Fitting a minibinder to a Massilia recombinase domain-containing protein

How do you cover a surface that is both greasy and positively charged? This site, on a recombinase domain-containing protein from unclassified Massilia, mixes hydrophobic side chains with lysines and arginines. A binder has to bury the former while leaving the latter either water or a polar partner.

The target sequence, possibly one domain of the protein: MTKEITPKLAHFAAMNAIKIARADKFALSLQAQIEELKASELTPHQMAHELNERGYRTPRRHYWTYKSVQDVCARLDAITKTAVDTANAADATTSF

The starting minibinder, 81 residues long: SETILELLNKLFYYMDEEDPEESFKKAEEIYEKLEIKLDRKNDKKSKKIDKYLDKVVEAYFADDDEAYEKYKEKAKKVAAQ

Structure prediction before any mutation:
């Protein structure tokens, strides 16, 4: 691996980390809408349709699809799981 | 072994996906392979492809869809020659 390639890889990885942080922020901004649609027991295809009908778009301004709905739901689940795991660890630390 | 054009097509496939988690790791792996191959070949054609690839990457992270598509096609066109 040459010196010139290593800075390019580091830059690419750093920019991807920024994109991931933006994806987390975007997903959290839609959390209430996603939870509402899940509570109505809509499928991912139906959720995509409803989000599009309400004028929501993906971060790159595309229409919602089955896949993009699944992706945002999975991202919200991962964020929620991390929050629960942190809370449980804090409780265990304070337990007798 | 994979050609430069094959690696470009693979890279752009993963960069075109909107899900950053899975596609992010695969894009990084392909980008590494591609940059190593371009650097090792180090001819005029490979340097031109690398310049277009730099512009693709810049446009991708700037969310400049027009530039992104333009430079993807330019890189592939040079690689196909």
């Amino acid at each position: 691996m040459t010196k010139e390639i290593t800075p390019k890889l580091a830059h690419f990885a750093a920019m991807n980390a920024i994109k991931i942080a933006r994806a987390d922020k975007f997903a959290l901004s839609l959390q209430a809408q996603i939870e509402e649609l899940k509570a109505s027991e809509l499928t991912p295809h139906q959720m995509a349709h409803e989000l599009n009908e309400r004028g929501y778009r993906t971060p790159r301004r595309h229409y919602w699809t089955y896949k993009s709905v699944q992706d945002v739901c999975a991202r919200l689940d991962a964020i929620t799981k991390t929050a629960v795991d942190t809370a449980n660890a804090a409780d265990a630390t304070t337990s007798f | 072994s994979e050609t430069i054009l094959e690696l470009l097509n693979k890279l752009f496939y993963y960069m075109d996906e909107e899900d950053p988690e899975e596609s992010f790791k695969k894009a990084e792996e392909i980008y590494e392979k591609l940059e190593i191959k371009l650097d090792r070949k180090n001819d005029k054609k490979s340097k031109k492809i690398d310049k277009y690839l730099d512009k693709v990457v810049e446009a991708y992270f700037a969310d400049d869809d027009e530039a992104y598509e333009k430079y993807k096609e330019k890189a592939k066109k040079v690689a196909a020659q």

All structures and binding effects here are computed predictions, not measurements. Each mutant is compared with the parent, the best design so far, and its substitutions carry forward only if it improves on that parent.

How is predicted binding affected by I36K/D39N/D50A/A62E? Very negatively. In the parent, I36 and D39 rest against target I5, D50 forms a salt bridge with target K8, and A62 has no lasting contact. The mutant cannot be placed reliably, but adding charge beside an isoleucine and removing a lysine's partner are plausible costs.

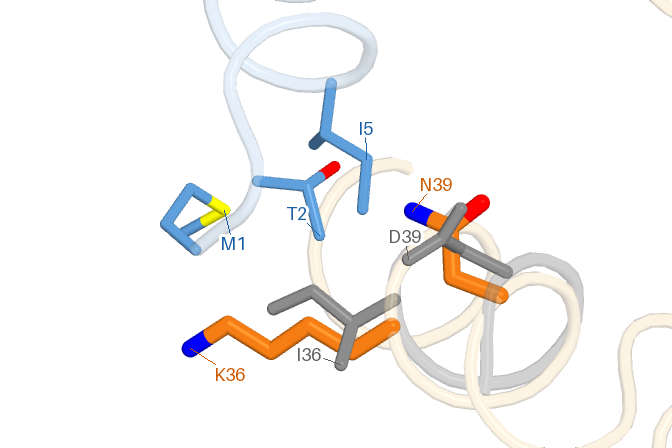
D39N and I36K are laid onto the parent's pose near target M1, T2 and I5, with old side chains gray, new ones orange and target residues blue. Only one of the repeated predictions is pictured each time, with dashes for its possible hydrogen bonds; some don't hold up in repeat predictions, and the text doesn't count them.

What is the expected affinity change for D39L/V57I/D63W? None to speak of. Binder I57 reaches target M15 as well as F12, while W63 trades a salt bridge with target K19 for packing against R22. Binder L39 lets go of target T2 and I5, so gains and losses may cancel.

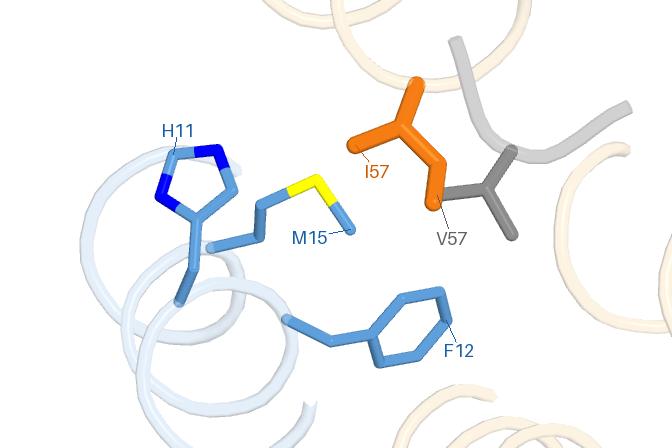
V57I is shown with target H11, F12 and M15.

Does E18R/Y31W/Y60Q reduce predicted binding? Yes, it does. The parent's E18 hydrogen-bonds to target T58 and H62, its Y31 covers target K8, L9 and F12, and its Y60 leans on target K19. The mutant's pose is uncertain, though an arginine at position 18 might be repelled by target R60.

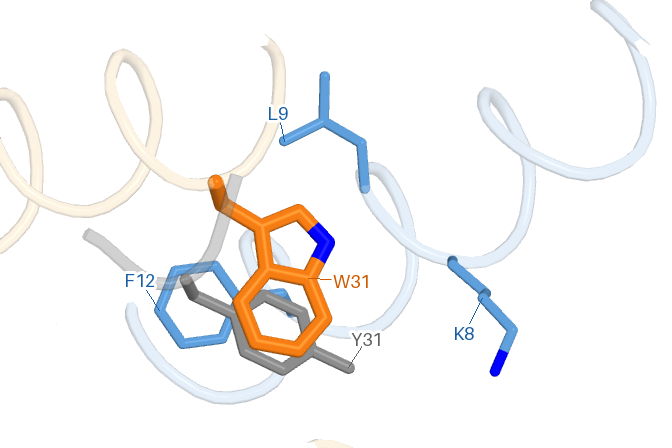
Y31W is shown with target K8, L9 and F12.

Does Y60D/D63E/Y68D bring stronger predicted binding than the parent's? Yes, and this mutant becomes the parent. Where the tyrosines offered packing or a glancing touch, D60 now pairs with target K19 and R60, and D68 with target R60. The longer acid at 63 switches from target K19 to R22. Matching this basic cluster seems to outweigh the hydrogen bonds that binder E18 loses.

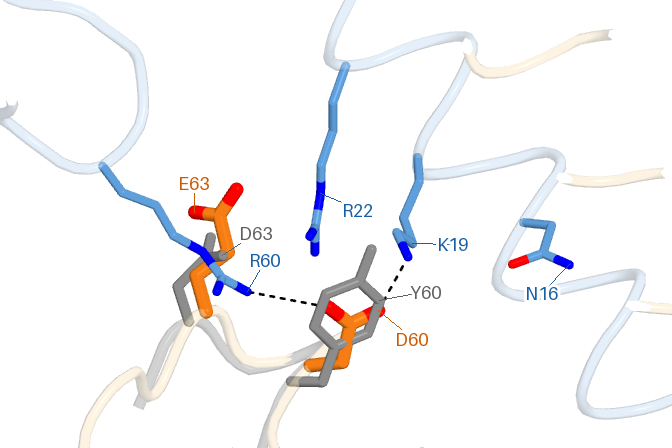
Y60D and D63E are shown with target N16, K19, R22 and R60.

How does E28D/E35D/D54N/E63D affect modelled binding? It weakens it sharply, leaving no dependable pose. The parent's E35 and D54 pair with target K8, its E28 meets target F12, A13 and N16, and its E63 pairs with target R22. Shortening or neutralizing these acids probably sacrifices reach and charge together.

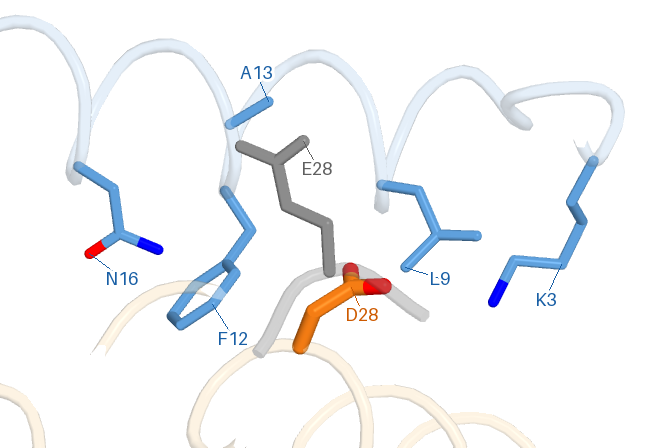
E28D is shown with target L9, F12, A13 and N16.

What affinity change is expected for P20E/E35D/E58N/F61I? A decrease. Binder position 20 leaves target I20 and A23 for a salt bridge with K67, but sits near the like-charged target D71. Binder D35 loses the bridge to target K8, perhaps for lack of reach, and I61 stops packing on target R22. Binder N58 preserves a hydrogen bond to target H11, while D60 and D65 lose their bridges to target R60.

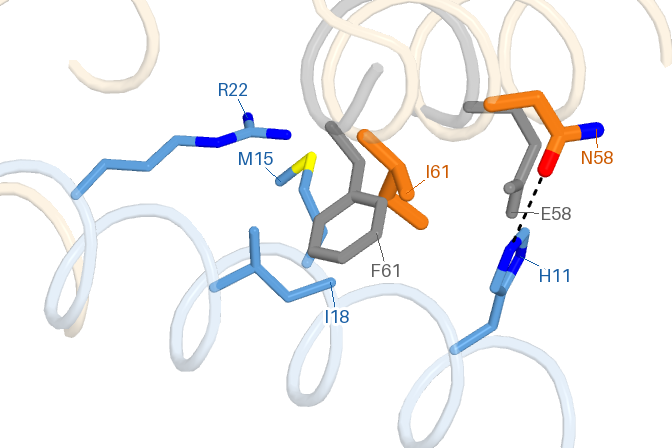
F61I and E58N are shown with target H11, M15, I18 and R22, the parent laid onto the new pose.

Does D50L/V57F/A67K reduce computed binding? Yes, severely. The parent's D50 pairs with target K8, its V57 touches target F12, and its A67 makes no stable contact. Removing the salt bridge could explain the drop, but there is no trustworthy mutant pose to check.

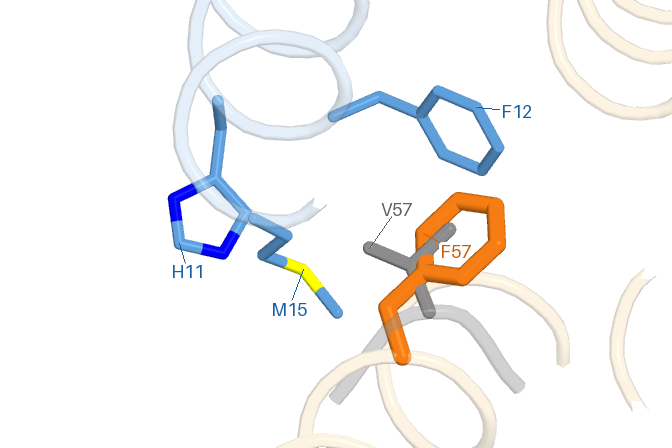
V57F is shown with target H11, F12 and M15.

Does A27S/D39N/V57F strengthen predicted binding? No, it roughly matches the parent's. Binder S27 only grazes target F12, where alanine packed, while F57 keeps its contact with that ring and N39 stays against target M1 and I5. D39N and V57F thus look tolerable, casting suspicion on their companions in the earlier mutants, both of which lack D50.

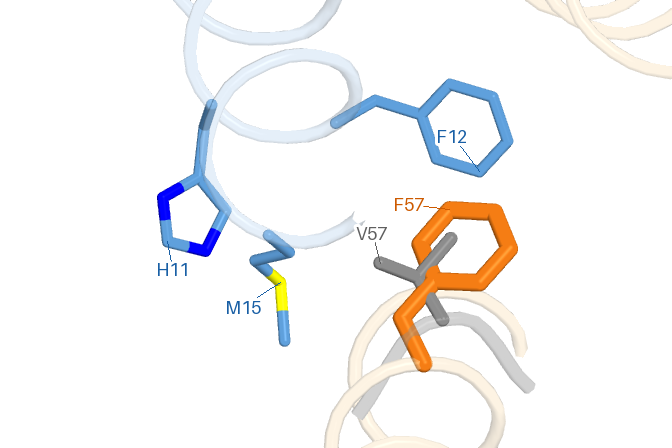
V57F appears beside target H11, F12 and M15.

How is predicted binding affected by P20T/F24A/E35L? Positively, making this the new parent. Binder L35 exchanges a salt bridge with target K8 for packing against I5 and K8, plausibly because a lysine's carbon stem also suits leucine. Binder T20 loosens its contact with target I20, and A24 keeps target N16 but releases K19 and I20. Nearby, binder E18 replaces E21 as the partner of target R75. No single substitution can take the credit.

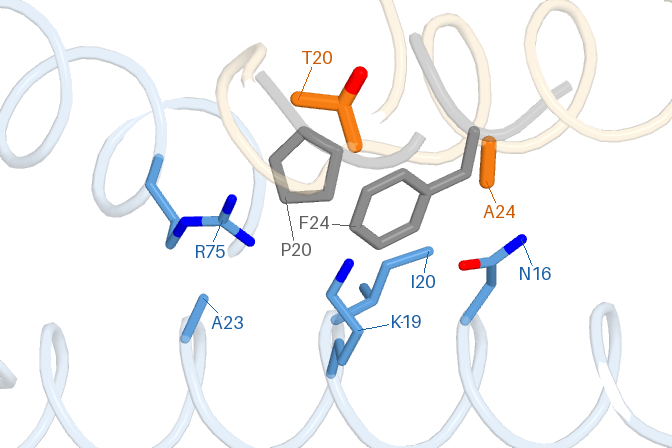
F24A and P20T are shown with target N16, K19, I20, A23 and R75.

What is the expected affinity change for D19P/Y31E/E32I/F61M? Essentially none. Binder P19 gives up a salt bridge with target K19, and E31 retains only target F12. Binder I32 stays on target L9, and M61 swaps target I18 for H11. New contacts from binder M15 to target M15 and K19 may compensate.

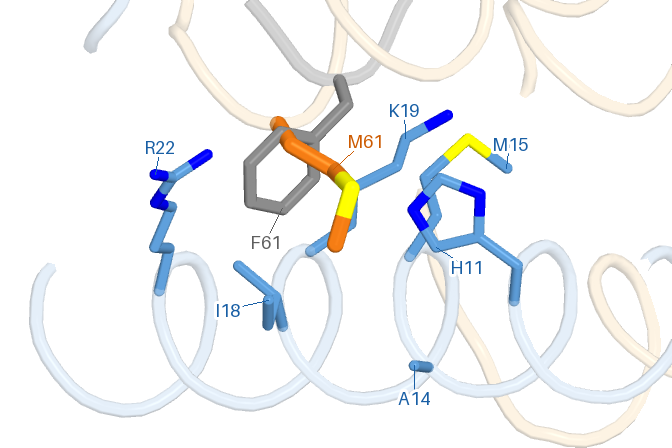
F61M is shown with target H11, M15, I18 and R22.

Does E18N/D19S/D65Q reduce modelled binding? No, binding holds. The binder loses salt bridges from these positions to target R75, K19 and R60, respectively, yet each neutral replacement still touches the same partner. These particular charges appear dispensable here.

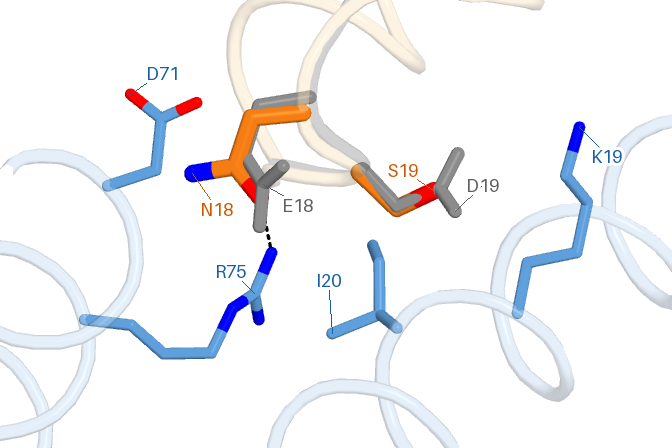
D19S and E18N are shown with target K19, I20, D71 and R75.

Does E18P/V57F/E63L/A67K bring stronger binding than the parent's? Yes, stronger binding is predicted, and all four substitutions carry forward. Binder P18 forfeits the bridge to target R75 but removes an acid from beside target D71. Binder L63 adds target P59 to its packing against R22 and R60, and D68 regains its bridge to target R60. Binder F57 stays on target F12, and K67 has no lasting contact. Less repulsion and broader packing are plausible explanations.

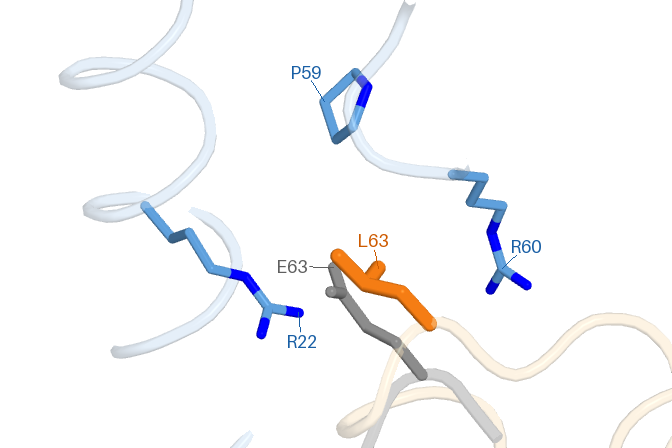
E63L is shown with target R22, P59 and R60.

How does T20H/A27V/E28D/D54Y affect predicted binding? Very badly. Binder Y54 abandons the salt bridge with target K8, and D28 keeps its hydrogen bond to target N16 but no longer reaches F12 or A13. Binder H20 gains packing on target I20 and A78, and V27 remains on target F12, apparently too little to make up the difference.

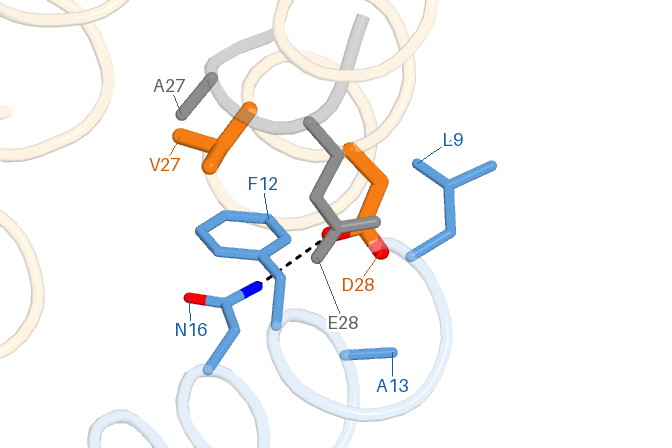
E28D and A27V are shown with target L9, F12, A13 and N16.

What affinity change is expected for T20Y/D39I/F61I? A large decrease. Binder Y20 and I39 turn glancing contacts into packing, on target R75 and I5 respectively, while I61 keeps the phenylalanine's partners. The contacts do not explain this result.

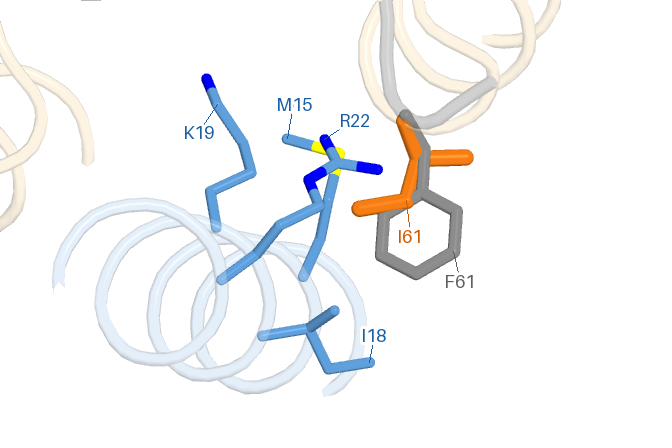
F61I is shown with target M15, I18, K19 and R22.

Does D19L/E21A/L35F/D60N reduce computed binding? Yes, it weakens it. Binder L19 and N60 still touch target K19 but cannot pair with its charge, and positions 60 and 68 lose their bridges to target R60. Binder F35 slips off target I5, while position 21 stays peripheral. Poorer charge matching probably contributes.

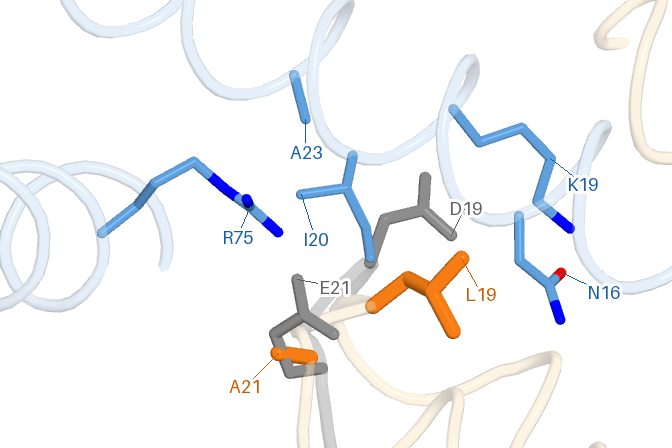
D19L and E21A are shown with target N16, K19, I20 and R75.

Does L11Q/D19N/L63M strengthen predicted binding? No, binding weakens greatly and the pose changes. Binder Q11 loses the leucine's contact with target F12, and N19 leaves target K19, I20 and R75, although M63 keeps its neighbors. A polar residue at 11 may unsettle the hydrophobic cluster around target F12.

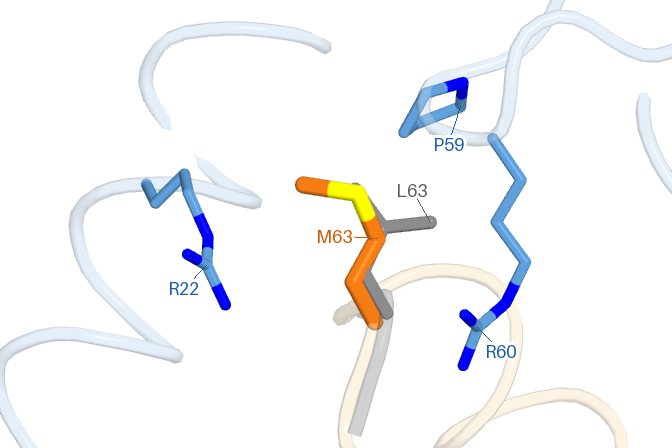
L63M is shown with target R22, P59 and R60, the parent laid onto the new pose.

The best design overall carries E18P/P20T/F24A/E35L/V57F/Y60D/D63L/A67K/Y68D. It is predicted to bind far better than the start, with a confidently modelled interface.

Its sequence: SETILELLNKLFYYMDEPDTEESAKKAEEIYEKLLIKLDRKNDKKSKKIDKYLDKVFEADFALDDEKDEKYKEKAKKVAAQ

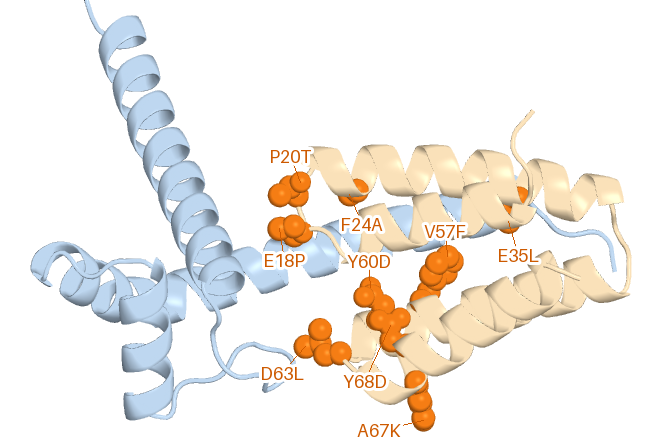
The final complex shows the target in pale blue, the binder in pale orange and side chains that differ from the start as orange spheres.

So what does this target want? The predictions favor hydrophobic cover for target F12, supplied by binder L11, M15, A27, Y31 and F57, with E28 long enough to touch that ring while hydrogen-bonding to target N16. Binder L35, F61 and L63 extend the packing to target I5, M15, I18 and P59. Around this they favor acids: binder D50 and D54 for target K8, and binder D60, D65 and D68 for the patch around target K19 and R60, though the charge at 65 looks optional.

The predictions argue against removing the acids at binder positions 50, 54 or 60, shortening E28, making position 11 polar or putting isoleucine at 61. Each of these comes bundled with other substitutions, so each warning remains an inference.